A phenylalanine on a helix near the C-terminus of CzrA, a transcriptional repressor from Anaerococcus, offered its ring to both helices of a 68-residue minibinder. Around it lay a largely hydrophobic site with charged edges.

Target sequence: MEKSFENVSNNDLFDLANLFKVFSDSTRIRILFSLFDYEKNVNTISKELNLSQSAISHQLRYLKDSNLVKSQRDGQAMIYALSDRHVKFIIKLGLEHLYEDR

Starting binder: NNFAAGMSPEEIRQLREAAAEFKRMLRRWIRRHGPNVDPDDEELIDELEMAREYLALFSALQRELDAQ

A model of the two together, with the target as the first chain:
Amino acid sequence: MEKSFENVSNNDLFDLANLFKVFSDSTRIRILFSLFDYEKNVNTISKELNLSQSAISHQLRYLKDSNLVKSQRDGQAMIYALSDRHVKFIIKLGLEHLYEDR
Amino acid sequence: NNFAAGMSPEEIRQLREAAAEFKRMLRRWIRRHGPNVDPDDEELIDELEMAREYLALFSALQRELDAQ
Repeated sequence: MEKSFENVSNNDLFDLANLFKVFSDSTRIRILFSLFDYEKNVNTISKELNLSQSAISHQLRYLKDSNLVKSQRDGQAMIYALSDRHVKFIIKLGLEHLYEDR
Repeated sequence: NNFAAGMSPEEIRQLREAAAEFKRMLRRWIRRHGPNVDPDDEELIDELEMAREYLALFSALQRELDAQ
């Protein structure tokens, strides 16, 4: 995605604001961090976070609607990943910040 | 059109704070990784480009929020 620095759109600002709404929810942030390393299905995320599959599925639908994760079918299962390299970079920055405070 | 319409004052304050914090984190990141970048380190070069793009986006967000 190539953007002119001179003409940031209202859609870009809206997407950025939605990202921060997600960061205010600890479950959503934990899911995003879980997806940082590689794509995963609901069962794997559920086990990693010790949350029910239904709770994880619900949050993944929200994150997908917010354009923060993407999904693809792998046989009978859905596999989820961070939506693009830009989302991955901002998540990486947030993780580095947390480690700096330790 | 006001993208902040429908946001509470508390939500606007939190977003303004978050934008400022991410700008500070991005500037620190660029300062740490930008000098003497290895031209063969394609991943770092890409990350530096994204960091500058995000810095521009957060700066635009702050200007928009300050106009509220």

All structures and outcomes here came from computational prediction, not from an assay. Each candidate added substitutions to the baseline, the best binder up to that point.

The first candidate, with Leu26→Met, Arg52→Leu and Leu57→Gly, was predicted to engage the target less strongly than the starting design did. Binder Leu26 had rested on target Leu93 and binder Leu57 on target Val8 and Asp12, while position 52 had no steady partner. No reliable pose emerged, but glycine may have both removed packing and loosened the second helix.

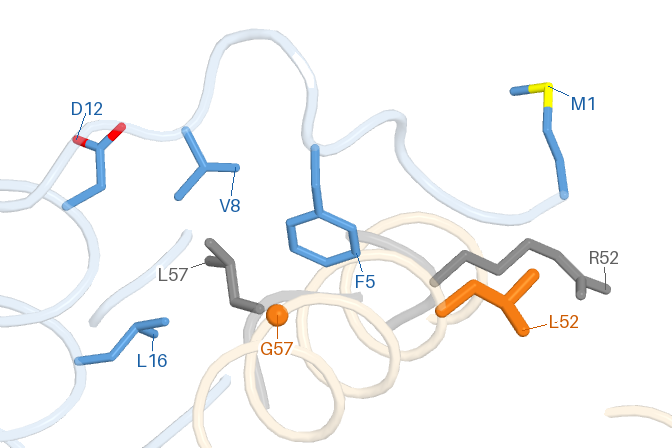
Leu57→Gly and Arg52→Leu, with old side chains gray, new ones orange, and target residues including Val8 and Asp12 blue. Here and below, any dashes link polar atoms that lie close in one sampled model; a bond that most other predictions lack is treated as absent in the text.

The predicted affinity conferred by Asn1→Trp, Ala51→Leu and Tyr54→Leu trailed the baseline's by far. Binder Ala51 had sat against target Phe89, and binder Tyr54 had packed against target His86, Phe89 and Ile90 while hydrogen-bonding to the His86 backbone. The new complex was uncertain, leaving crowding and loss of the ring as possible causes.

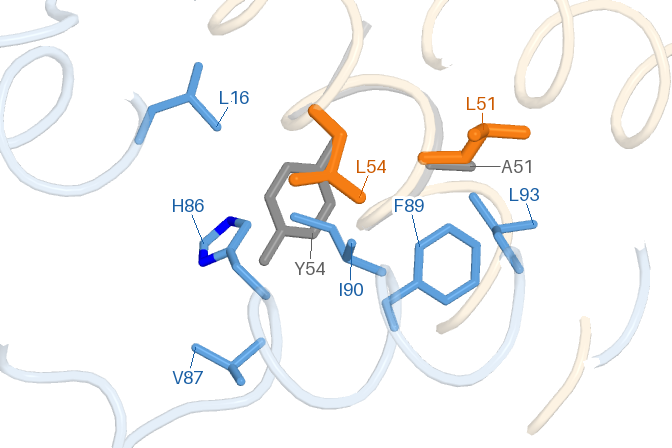
Tyr54→Leu and Ala51→Leu with target His86, Phe89 and Ile90.

Together, Ala20→Arg, His33→Tyr and Leu57→Met were predicted to leave binding about unchanged. Binder Tyr33 gained a hydrogen bond to target Glu96 as binder Trp29 lost one, and position 20 still lacked a partner. Binder Met57 kept target Asp12 and exchanged Val8 for Leu16. These looked like even trades, and the baseline stayed.

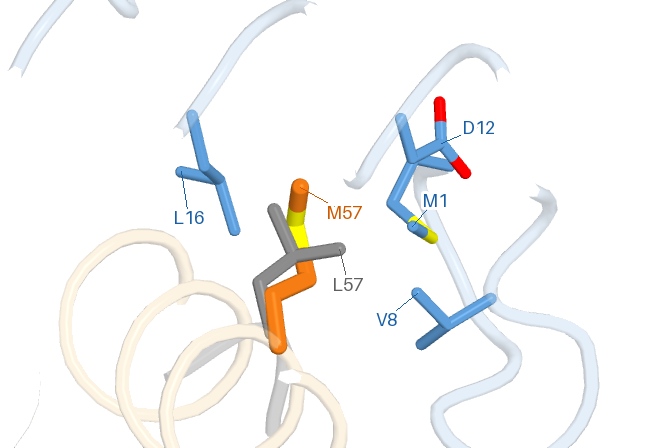
Leu57→Met with target Val8, Asp12 and Leu16.

With Phe22→Leu, Leu26→Lys and Glu53→Val, computed affinity decreased sharply. On the binder's first helix, Phe22 had met target Phe20, Phe23 and Leu93, the last shared with binder Leu26; position 53 was peripheral. The candidate could not be placed reliably, but a smaller side chain and a new charge probably suited this greasy patch poorly.

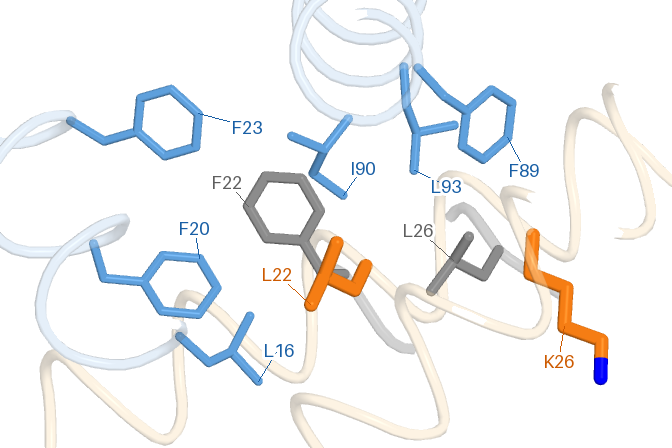
Phe22→Leu and Leu26→Lys laid onto the earlier pose, with target Phe20, Phe23 and Leu93.

The candidate with Arg32→Ala, Met50→Tyr and Glu53→Lys was modelled as engaging the target far less strongly than the baseline did. Binder Arg32 had formed a salt bridge with target Glu100, and binder Met50 had lain across target Arg85, His86 and Phe89. Alanine could not keep that bridge, and a rigid ring may have fitted worse than flexible methionine, though no dependable structure showed this.

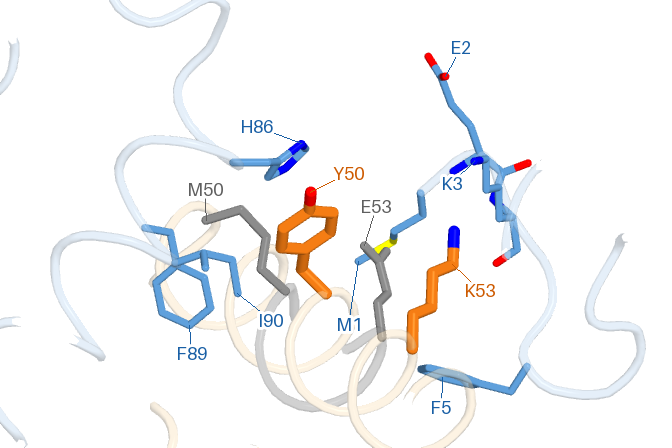
Met50→Tyr and Glu53→Lys with target Phe5, His86 and Phe89.

The expected affinity with Ala51→Lys, Ala56→Ile and Leu57→Thr fell far short of the baseline's. The original residues had touched target Phe89, Phe5 and Val8, respectively. The new pose was unresolved. Lysine may have crowded target Phe89, and β-branched isoleucine and threonine may have destabilized the helix.

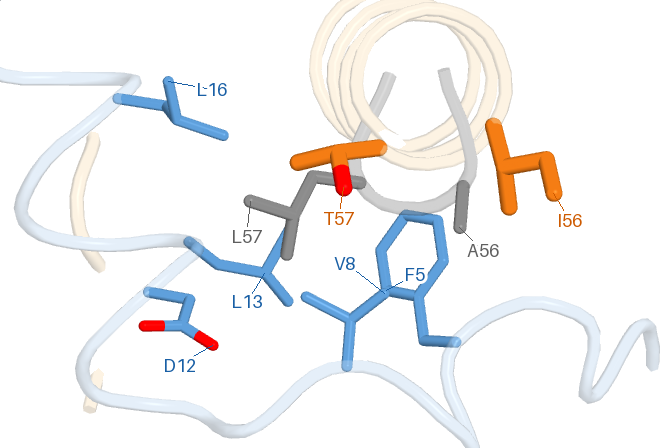
Leu57→Thr and Ala56→Ile with target Phe5, Val8 and Asp12.

Ala56→His, Ala60→Val and Leu61→Met were predicted to strengthen binding, and all were carried forward. Binder His56 added a hydrogen bond to the backbone of target Phe5, in a loop, where backbone groups are often free to pair. Binder Val60 stayed on target Val8, and binder Met61 reached target Ala17 as well as Leu13 and Leu16. Binder Phe3 also picked up target Phe14. Fuller coverage of this region plausibly helped, though no single substitution could be credited.

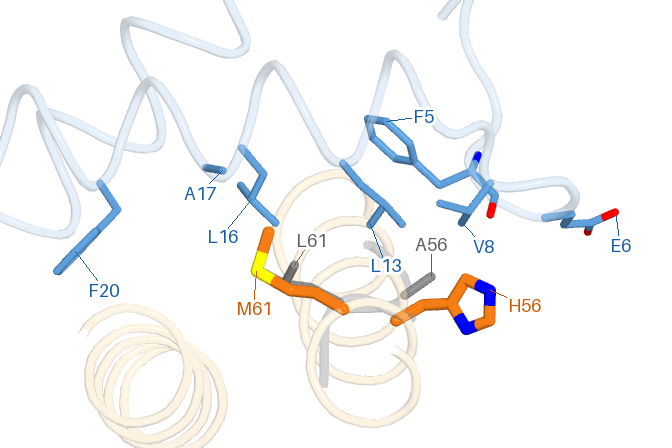
Leu61→Met and Ala56→His with target Phe5, Leu13, Leu16 and Ala17.

With Leu15→Tyr, Arg28→Tyr and His56→Asn, predicted affinity was roughly maintained, and the baseline stood. Binder Tyr15 still covered target Ala17 and Phe20. Position 28 gave up its polar bonds to target His97 and Glu100, and position 56 its hydrogen bond to target Phe5. New packing elsewhere, on target Phe20 and Asp12, may have compensated.

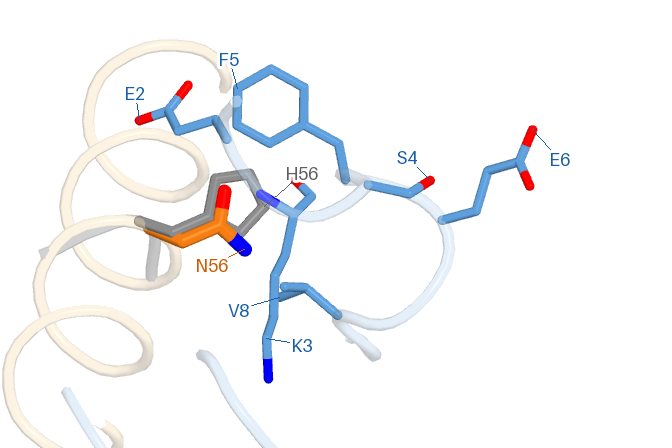
His56→Asn with target Ser4, Phe5 and Glu6.

The candidate with Ala18→Gln, Trp29→Phe and His33→Arg was predicted to engage the target more strongly than the baseline did, and replaced it. Binder Phe29 kept target Phe89 and Leu93 without tryptophan's hydrogen bond to Glu96, suggesting that a plain ring sufficed. Binder Gln18 remained on target Phe20, and binder Arg33 had no steady partner. The gain may have been indirect, as binder Phe22 and Phe58 settled against target Phe20 and binder Met25 against target Gly94.

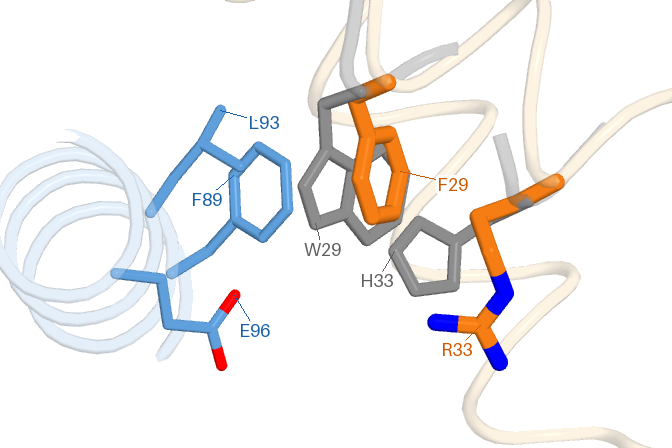
Trp29→Phe and His33→Arg with target Phe89, Leu93 and Glu96.

The computed affinity conferred by Phe3→Met, Gln18→Asn and Glu21→Leu trailed that of the new baseline. In the binder's opening loop, Met3 held target Leu13 but lost Phe14, while the other substituted positions kept their contacts. Losing that aromatic pairing may have mattered, as may a vanished hydrogen bond between binder Glu53 and target His86.

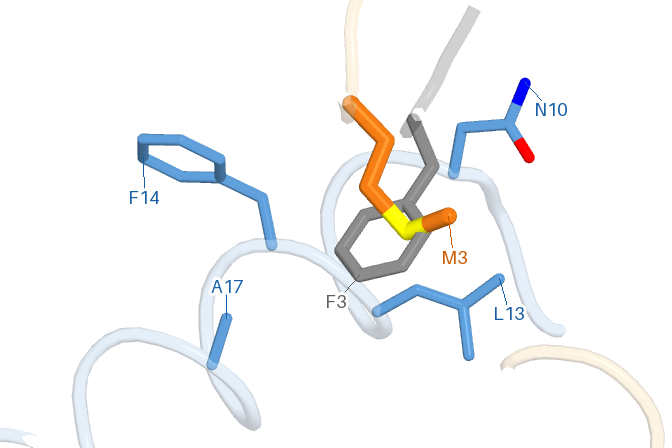
Phe3→Met with target Leu13 and Phe14.

Glu21→Leu, Glu47→Leu and Tyr54→Phe were predicted to weaken binding greatly. Packing at these positions survived, and binder Leu21 even leaned on target His97. However, position 47 lost its salt bridge to target Lys92, and position 54 its hydrogen bond to the backbone of target His86. Hydrophobic contact apparently could not replace these polar links.

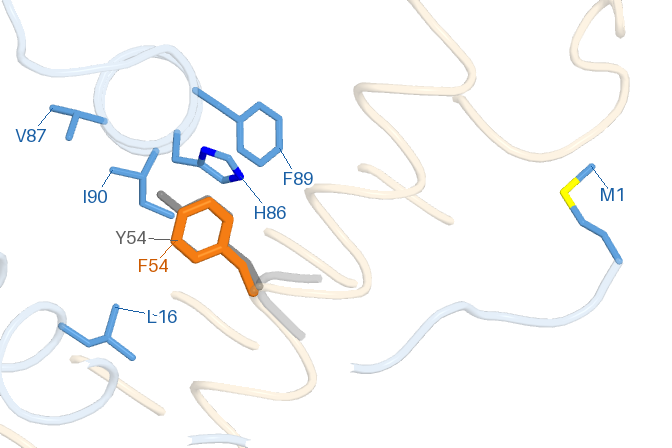
Tyr54→Phe with target His86, Phe89 and Ile90.

With Asn2→Gln, Ala51→Phe and Val60→Leu, modelled affinity dropped steeply. Binder Asn2 had only grazed target Asn10, and binder Val60 had fitted against target Val8 and Leu13. No trustworthy pose remained, but bulk at position 51 had again accompanied a large loss, suggesting little room beside target Phe89.

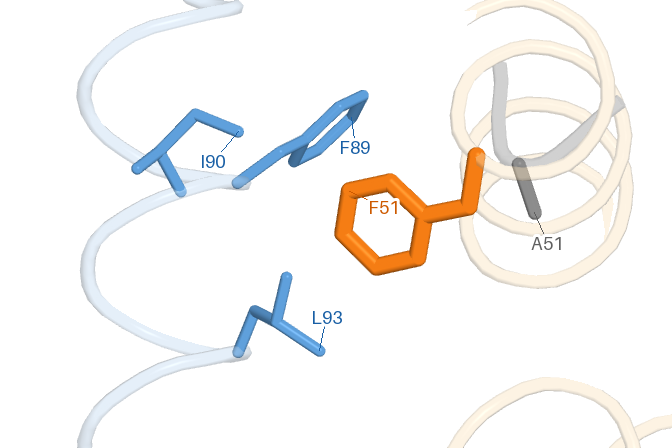
Ala51→Phe with target Phe89, Ile90 and Leu93.

The candidate with Gln18→Tyr, Met25→Trp and Asp46→Glu was expected to engage the target about as strongly as the baseline did, and was not kept. Binder Trp25 covered target Leu93, Gly94 and His97 as methionine had, and binder Glu46 preserved the salt bridge to target Arg85. Binder Tyr18 added hydrogen bonds to the target backbone at Leu16 and Phe20, perhaps offset by other side chains leaving Phe20.

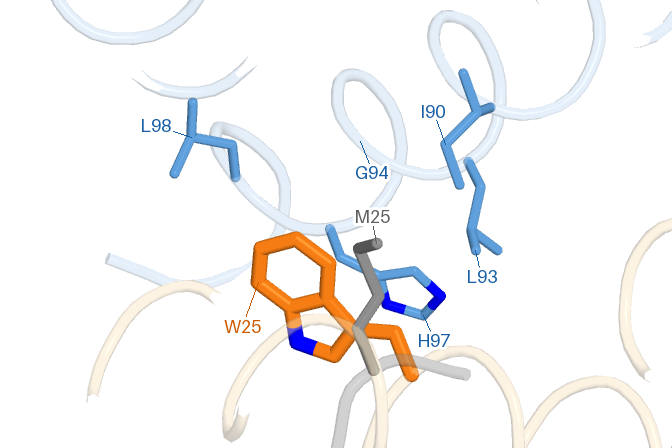
Met25→Trp with target Leu93, Gly94 and His97.

The predicted affinity conferred by Glu21→Asp, Asp46→Pro and Phe58→Ala exceeded the baseline's, and all were carried forward. Local contacts did not explain this: binder Asp21 had no steady partner, Pro46 lost the bridge to target Arg85, and Ala58 left target Phe20 and only brushed Leu16. The benefit may have arisen elsewhere, as binder Phe22 reached target Leu16, and binder Arg33 and Glu43 formed salt bridges with target Glu96 and Lys92, respectively.

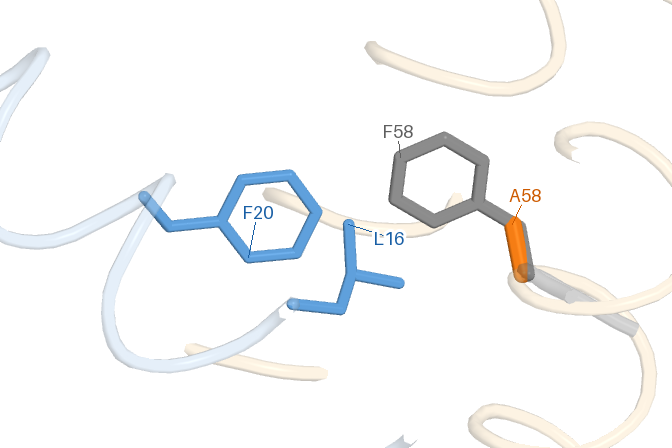
Phe58→Ala with target Leu16 and Phe20.

Phe22→Glu, Met25→Glu and Tyr54→Ser were predicted to weaken binding severely. Binder Phe22 had covered target Leu16, Phe20 and Ile90, and binder Met25 target His97. The candidate found no convincing placement. Carboxylates are costly to bury, and serine was probably too small to fill tyrosine's place beside target Phe89.

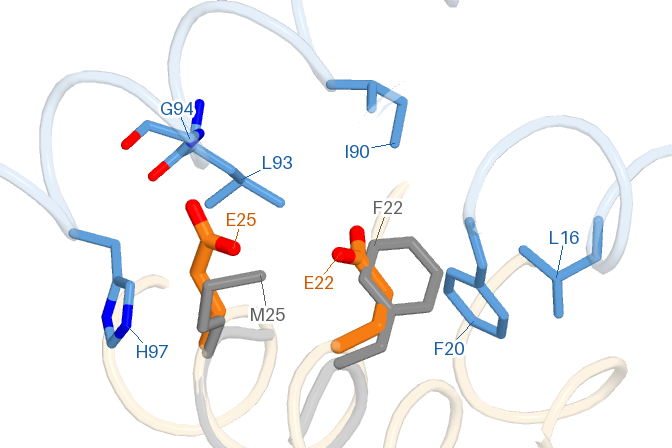
Phe22→Glu and Met25→Glu laid onto the earlier pose, with target Phe20, Ile90 and His97.

With Arg24→Ala, Leu26→Ala and Tyr54→Phe, predicted affinity decreased greatly. Position 24 had no steady contact either way. Binder Ala26 lost target Phe89 and scarcely reached Leu93, while binder Phe54 kept target Ile90 and gained Leu16 but left Phe5, His86 and Phe89. Tyrosine's backbone hydrogen bond was already absent from this baseline, so thinner packing was the likelier explanation.

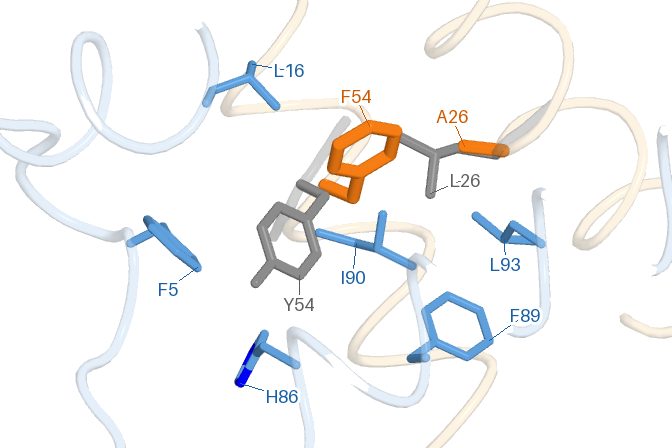
Tyr54→Phe and Leu26→Ala with target His86, Phe89, Ile90 and Leu93.

The best design overall combined Ala18→Gln, Glu21→Asp, Trp29→Phe, His33→Arg, Asp46→Pro, Ala56→His, Phe58→Ala, Ala60→Val and Leu61→Met. It was predicted to bind far better than the start, with a confidently modelled interface.

Final binder: NNFAAGMSPEEIRQLREQAADFKRMLRRFIRRRGPNVDPDDEELIPELEMAREYLHLASVMQRELDAQ

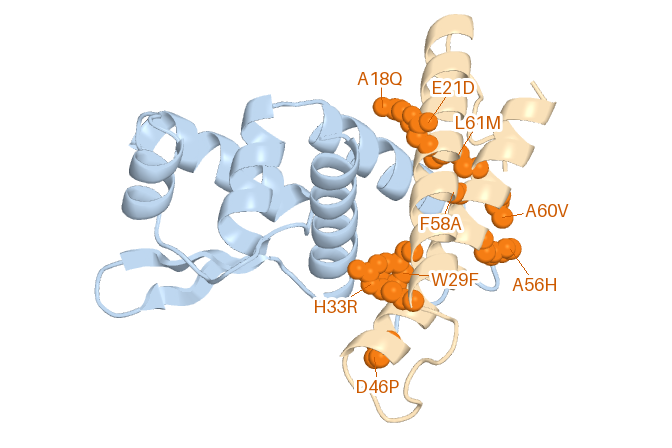
The final complex, with the target pale blue, the binder pale orange and side chains that differ from the start as orange spheres.

The predictions favored a hydrophobic core around target Phe89, Ile90 and Leu93, built from binder rings at 22 and 29, leucine at 26, methionine at 50, a small alanine at 51 and tyrosine at 54. Toward the target's N-terminus, they favored binder Phe3, a polar side chain such as histidine at 56, and medium-sized hydrophobic residues at 57, 60 and 61. At the rim, they favored complementary charges, with binder Glu43 and Glu47 facing target Lys92 and binder Arg33 facing target Glu96. Because substitutions came in groups, the things to avoid remained inferences: bulk at binder position 51, charge at 22, 25 or 26, glycine or threonine at 57, and replacement of binder Leu26 or Tyr54.